The nanobody covers a patch of rubredoxin made of a helix rich in charged side chains, the loops on either side of it and the neighbouring strands. All the structures and outcomes described here are computed, and none has been measured.

Target sequence: MIKTVTMYSVVCDRCGKTFIDEFNGIGAWLDEGTAKEQAMESEWAEIGDKHYCPDCYEFDDELDEYVPKKKGGSNERA

Starting nanobody: QVQLQESGGGLVQAGGSLRLSCAASGSTSSIIAMGWYRQAPGKEREFVAGIFRSGRANYADSVKGRFTISRDNAKNTVYLQMNSLKPEDTAVYYCAVTTSLYPGPRLDSERFYDYWGQGTQVTVSS

This is the structural model for those sequences.
């Protein structure tokens, strides 16, 4: 018997990158909480119901919180 | 949305044991971590213990060796087994969970948790 299964991936809402575990190449999990825990261990963030890879968010000192990076913005870190 | 229901608090003599439970309901499939905080009268709320969905756990130094956190993912419930209780463990104990990815995941940071219970009173008499 062949069966279709539902799996969960974490995708960056800014750049479209899919989170993949560096050790085993796995990019989808049967359990949503597990997928989120793995992405969180790799510094992925959730901001306003959206998800961001490490290259697509930054810390805002005035808000004391993480925010999505602006596209084409000045004052990006070198 | 997640709702949290704590239970198991009460009055116990020093040296005794209690087991706290916290059942989560609602959108529970996305829960990443669950934890316990406590607040004694006139003190700031402090971290007690936290546990990831994977079972990886962290404890405050003041409770290591005496308290054990565990979770049942099928029931979406976290437990705190509290042994060798002391009068200084007297506090309101709060259950907390997170469903959101927060960079630099630290079970001992209040900002990490996005849903909180109402609290259950634990009183340890000398």

Residues are numbered sequentially along each chain, without an antibody numbering scheme. Each candidate carries replacements in the nanobody and is compared with the incumbent, the best design so far.

In CDR3, Ser100 rests against the target's Glu46. Is S100T predicted to improve on the starting design? Yes, and it becomes the incumbent. Threonine keeps that contact, while the binder's Arg53 gains contacts with the target's Thr34 and Glu37. The added methyl may steady the loop, though the local contacts show no clear cause.

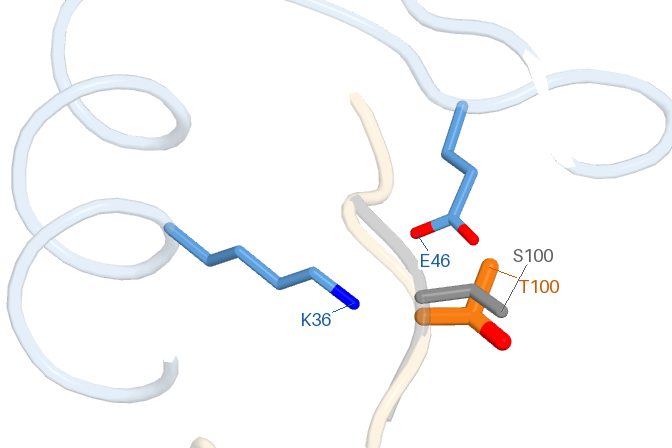
S100T near the target's Lys36 and Glu46, with the old side chain gray, the new one orange and target residues blue. In every panel, a dashed line is a polar contact in that particular model; the text counts only contacts that most of the models share.

Arg53 in CDR2 forms a salt bridge with the target's Asp31, touches Gly33 and Thr34, and hydrogen-bonds through its backbone to Glu37. Is predicted binding tighter or looser after R53Y? Looser. Tyrosine contacts only Asp31, and its hydrogen bond is probably a poor substitute for paired charges.

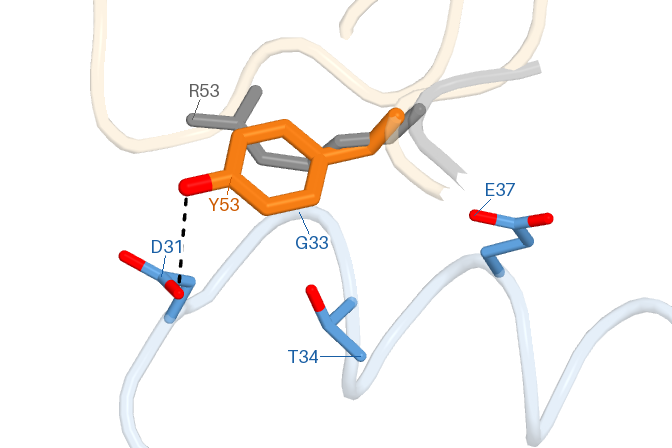
R53Y with the target's Asp31, Gly33, Thr34 and Glu37.

Phe52 in CDR2 lies against Glu37 and Met40 of the target helix. True or false: F52I changes predicted binding very little? False; it deteriorates. Isoleucine keeps Glu37 but misses Met40, and Arg53 loses its packing against Asp31. New CDR3 contacts with the target's Glu43 and Met40 apparently do not compensate.

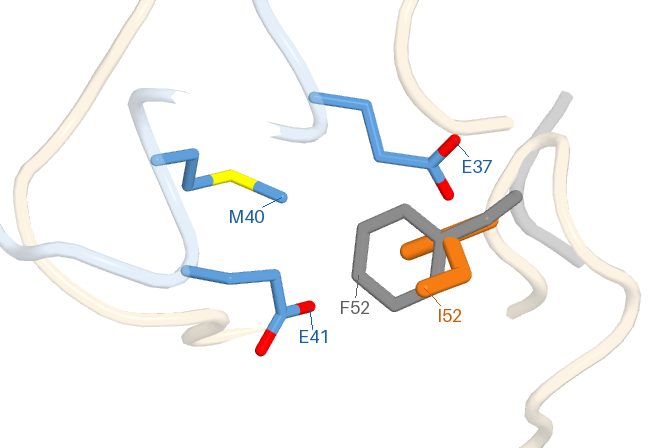
F52I with the target's Glu37, Met40 and Glu41.

Tyr102 in CDR3 meets the target's Tyr66 in some models, but here only grazes Met40 and Trp44. Is Y102R expected to beat the incumbent? No, they are roughly equal, so the incumbent stays. Arginine grazes the same pair, suggesting that neither side chain contributes much.

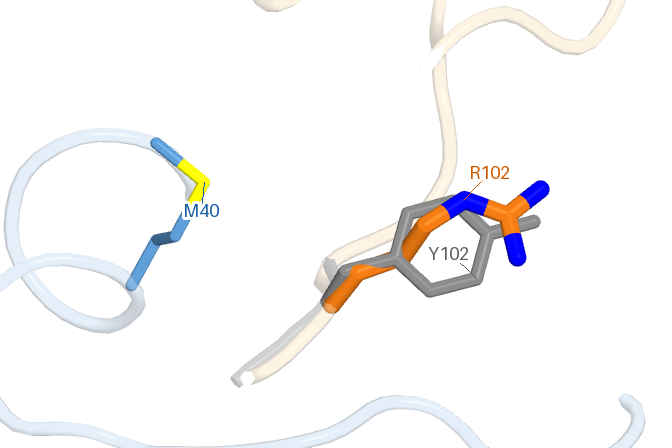
Y102R beside the target's Met40.

Leu101 in CDR3 nestles among the target's Lys36, Ala39, Met40, Trp44, Ala45 and Glu46, with its backbone hydrogen-bonded to Glu46. Does L101M tighten or loosen modelled binding? It tightens it, and the replacement is carried forward with S100T. Methionine keeps all these contacts and also reaches Val10 and His51. Its longer, flexible, nonpolar chain probably fills the pocket more completely.

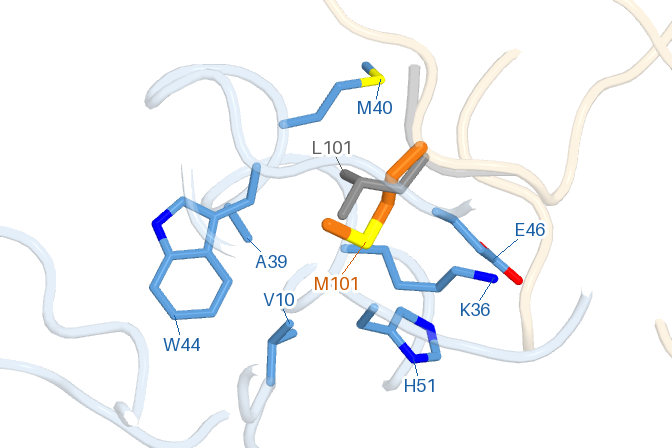
L101M among the target's Val10, Lys36, Ala39, Met40, Trp44, Glu46 and His51.

The binder's Phe52 still leans on the target's Glu37 and Met40. True or false: F52Y makes little difference to predicted binding? True, and the incumbent stands. Tyrosine presents the same ring to both residues, and its hydroxyl finds no steady partner.

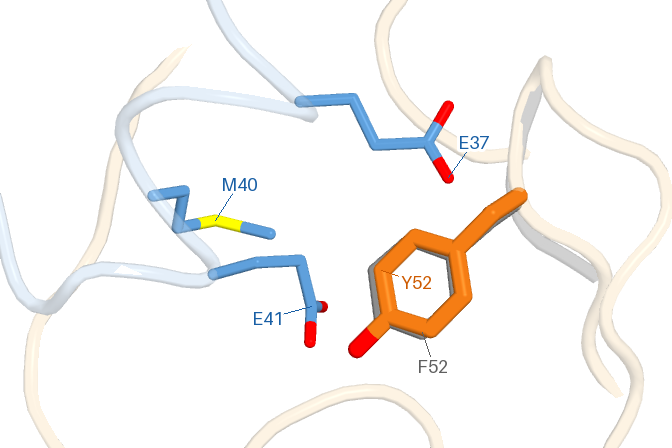
F52Y with the target's Glu37, Met40 and Glu41.

Ser29 in CDR1 makes a backbone hydrogen bond with the target's Gly33. Is S29V a predicted improvement? No, a step backward. The backbone bond survives, so the cause is uncertain. Serine's hydroxyl bonds to the target's Glu32 in some models, an option that valine lacks.

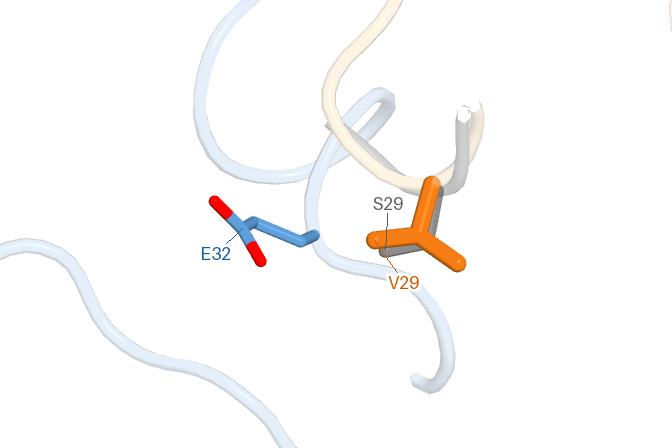
S29V beside the target's Glu32.

Arg56 in CDR2 forms a salt bridge with the target's Glu41. Is binding computed to be tighter or looser after R56G? Neither, really, and arginine stays. Glycine makes no lasting contact, so the bridge seems dispensable, perhaps because water competes for exposed charges.

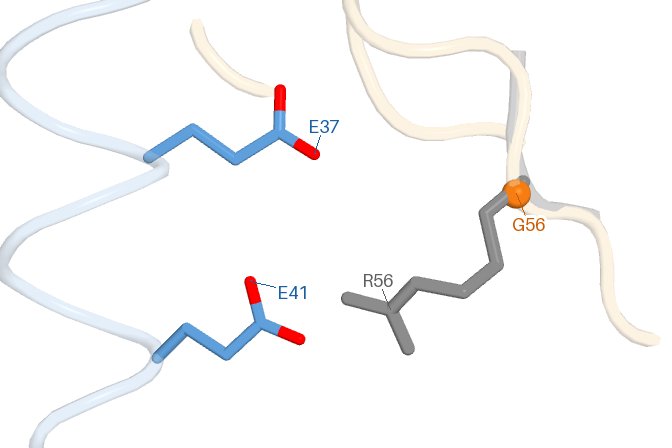
R56G with the target's Glu37 and Glu41.

In CDR2, Phe52 touches the target's Glu37 and Met40, while Ser54 hydrogen-bonds to Glu37 through both side chain and backbone. True or false: F52S+S54V leaves predicted binding much as it was? True, so the pair is not adopted. Ser52 hardly reaches Glu37, while Val54 keeps the backbone bond and presses against that glutamate. One change may offset the other, but their effects cannot be separated.

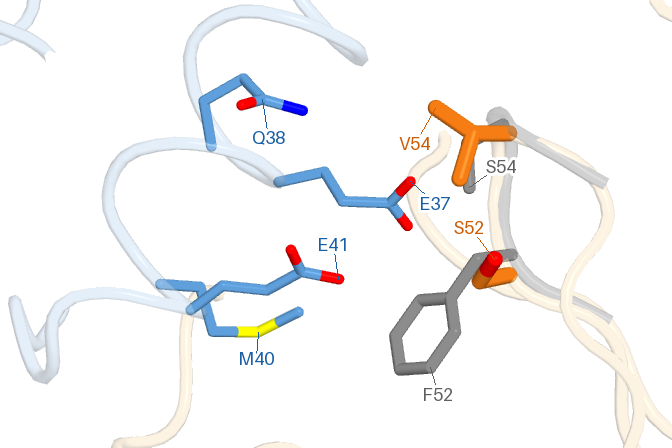
F52S+S54V with the target's Glu37, Gln38, Met40 and Glu41.

Ile32 in CDR1 sits against the target's Lys36 and Glu37. Is I32V predicted to outdo the incumbent? No, it falls behind. Valine touches both residues and Met40 too, so the contacts do not explain the loss. With one carbon fewer, it may fit less snugly.

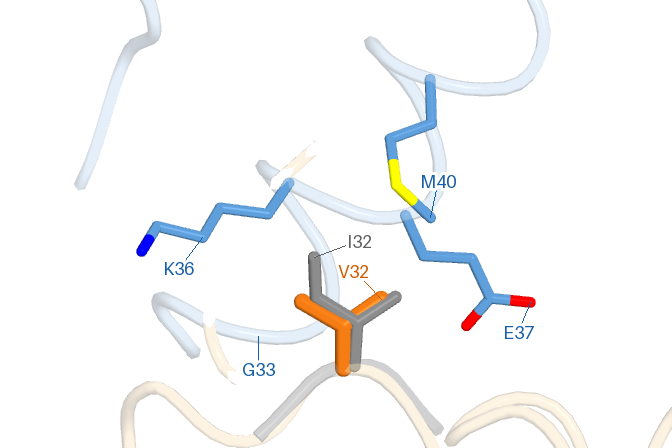
I32V with the target's Gly33, Lys36, Glu37 and Met40.

The binder's Met101 fills the target pocket lined by Val10, Ala39, Met40, Trp44 and their neighbours. Tighter or looser predicted binding after M101R? Far looser. The nanobody takes a different pose, with arginine merely brushing Glu37 and Met40 and the backbone bonds to Glu46 gone. Burying a charge in this largely nonpolar pocket is probably too costly.

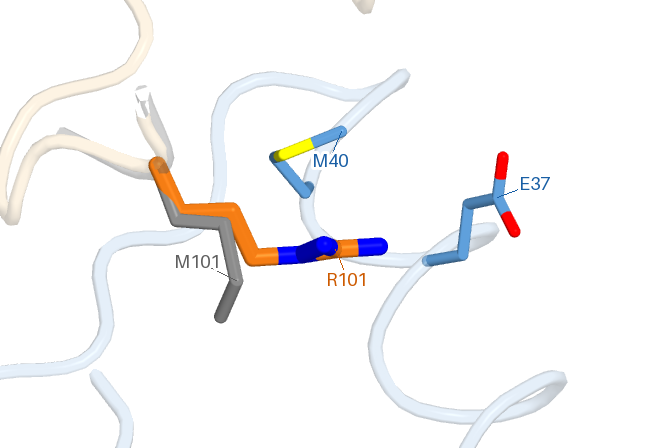
M101R near the target's Glu37 and Met40, with the old binder laid onto the new pose.

Met101 thus remains in the pocket, its backbone bonded to the target's Glu46. True or false: M101I has little effect on modelled binding? False; it weakens. Isoleucine preserves the backbone bonds but loses Val10, Ala39, Trp44 and His51. A shorter chain that branches next to the backbone apparently cannot reach as deep.

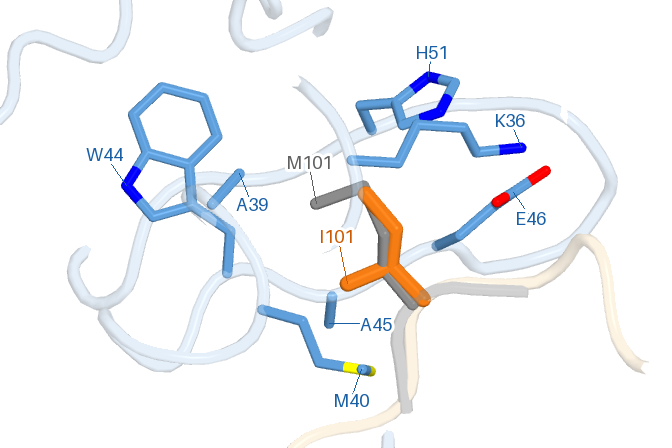
M101I among the target's Lys36, Ala39, Met40, Trp44, Ala45, Glu46 and His51.

In the incumbent, Phe52 contacts the target's Glu37 and Met40, and Tyr102 now rests on Tyr66. Is F52Y+Y102R predicted to be an improvement? Yes, and both replacements are carried forward. Tyr52 keeps the ring's contacts, while Arg102 only skims Met40, which leaves the gain unexplained. Added positive charge may suit this acidic target, but each replacement made little difference alone in its earlier candidate, so neither earns sole credit.

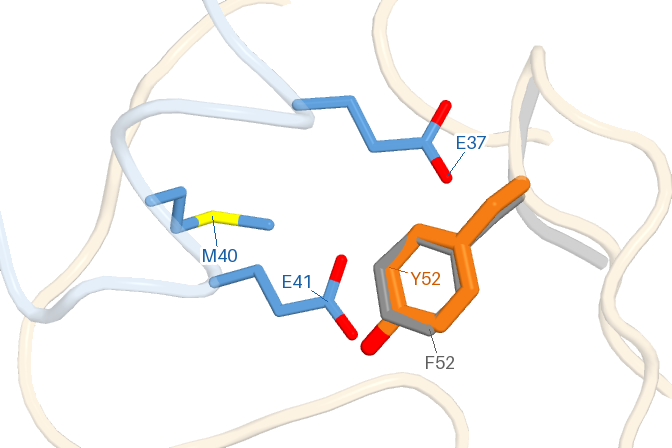
F52Y, from F52Y+Y102R, with the target's Glu37, Met40 and Glu41.

The binder's Arg53 pairs with the target's Asp31, and Thr99 in CDR3 makes a backbone hydrogen bond to Lys36. Is binding expected to tighten or loosen with R53Y+T99V? To loosen. Val99 keeps its bond, and Tyr53 hydrogen-bonds to Asp31 and touches Gly33 and Thr34. However, the salt bridge and the backbone bond from position 53 to Glu37 disappear, as does Ser29's bond to Gly33. The earlier R53Y result points to the missing arginine.

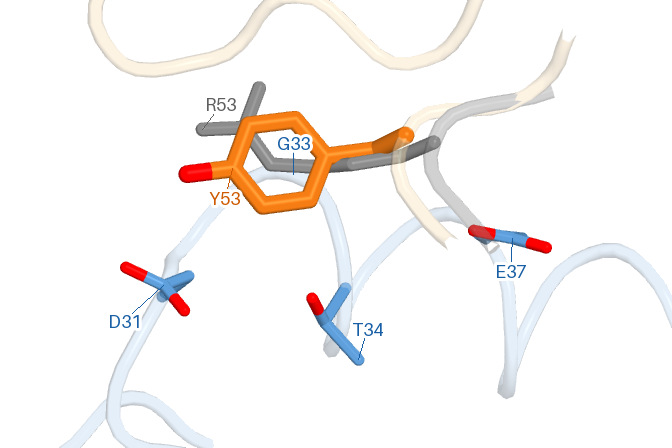
R53Y, from R53Y+T99V, with the target's Asp31, Gly33, Thr34 and Glu37.

Arg53 in the incumbent still engages the target's Asp31, Gly33 and Glu37. True or false: R53Y alone scarcely alters this design's predicted binding? False; it deteriorates. Tyrosine simply lies against Asp31, and the binder's Ser29 loses its bonds to Glu32 and Gly33. Arginine may help hold both CDR1 and CDR2 at the start of the helix.

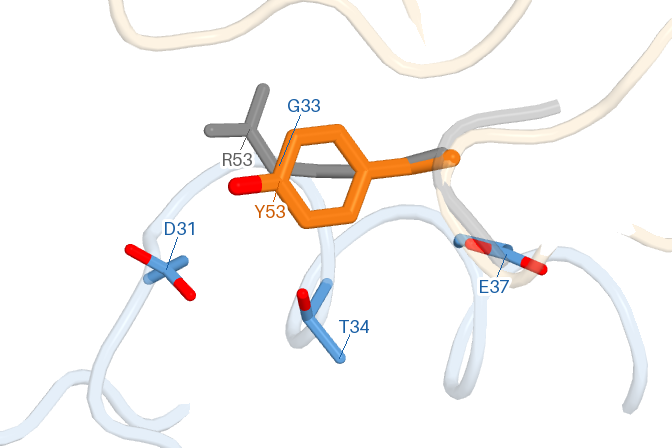
R53Y with the target's Asp31, Gly33, Thr34 and Glu37.

Arg106 in CDR3 leans on the target's Met40. Is R106T computed to surpass the incumbent? No, it is a step down. Threonine has no steady target contact, probably because it is too short to cover Met40. The lost positive charge may also matter.

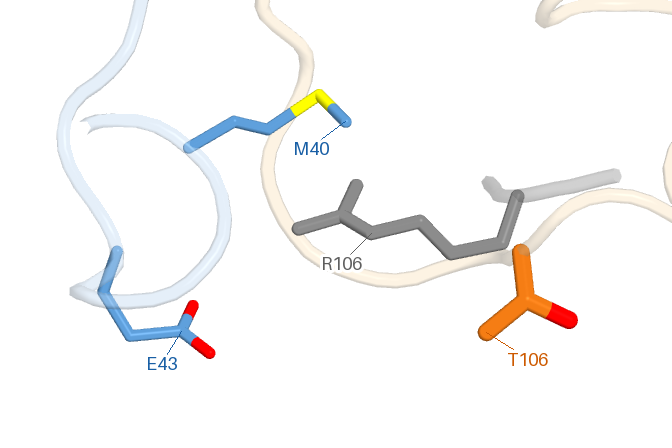
R106T with the target's Met40 and Glu43.

Thr98 in CDR3 has no persistent contact with the target. Tighter or looser modelled binding after T98N? Neither, really, so threonine stays. Asparagine does not engage the target either, which probably explains the tie.

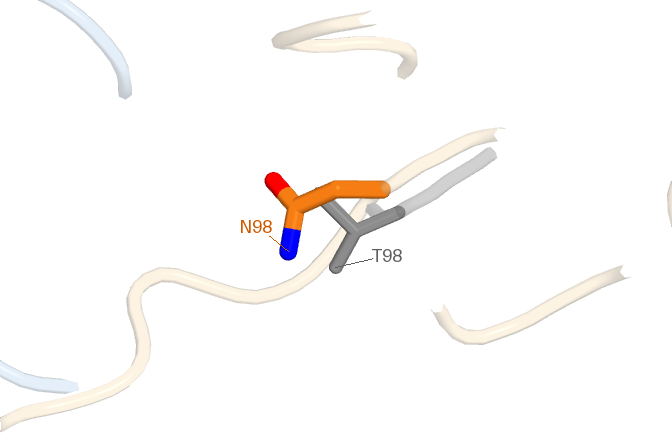
T98N, with no target residue close enough to be drawn.

In CDR3, Thr99 bonds through its backbone to the target's Lys36, while Ser109 makes no steady contact. True or false: T99V+S109D changes predicted binding very little? True, and the incumbent is retained. Val99 keeps the backbone bond and Asp109 finds no partner, suggesting that neither side chain is central to the interface.

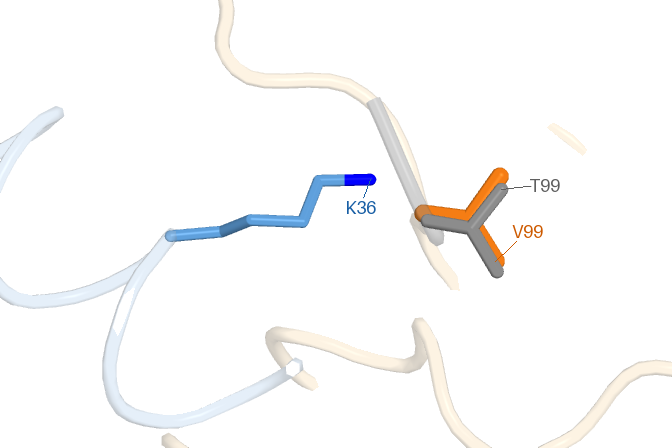
T99V, from T99V+S109D, beside the target's Lys36.

The best design overall is F52Y+S100T+L101M+Y102R. It is predicted to bind far better than the starting nanobody, and its interface is modelled with confidence.

Final nanobody: QVQLQESGGGLVQAGGSLRLSCAASGSTSSIIAMGWYRQAPGKEREFVAGIYRSGRANYADSVKGRFTISRDNAKNTVYLQMNSLKPEDTAVYYCAVTTTMRPGPRLDSERFYDYWGQGTQVTVSS

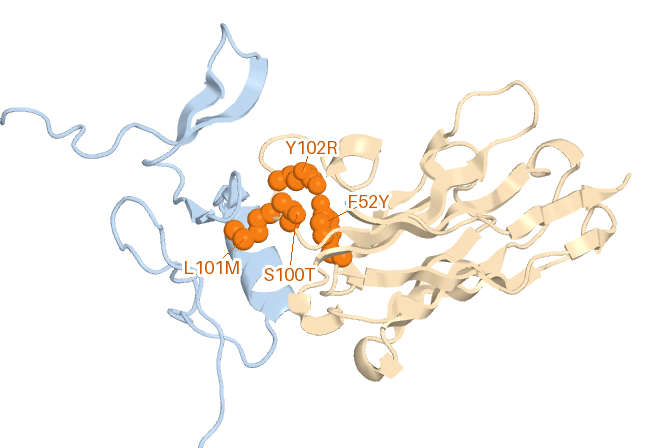
The whole final complex, with the target pale blue, the binder pale orange and side chains that differ from the start shown as orange spheres.

Against this target, the predictions favor a long, flexible, nonpolar side chain at binder position 101, filling the pocket around the target's Val10, Ala39, Met40 and Trp44 while its backbone bonds to Glu46. Methionine does best, with threonine preferred to serine beside it at 100. They also favor arginine at 53 to pair with the target's Asp31, arginine at 106 to cover Met40, and serine at 29 and isoleucine at 32 along the helix. An aromatic ring suits position 52, with tyrosine helping when accompanied by arginine at 102.

Binder positions 56, 98, 99 and 109 appear tolerant of the replacements tried. The predictions argue most strongly against arginine at 101, and also against isoleucine at 101 or 52, tyrosine at 53, valine at 29 or 32, and threonine at 106.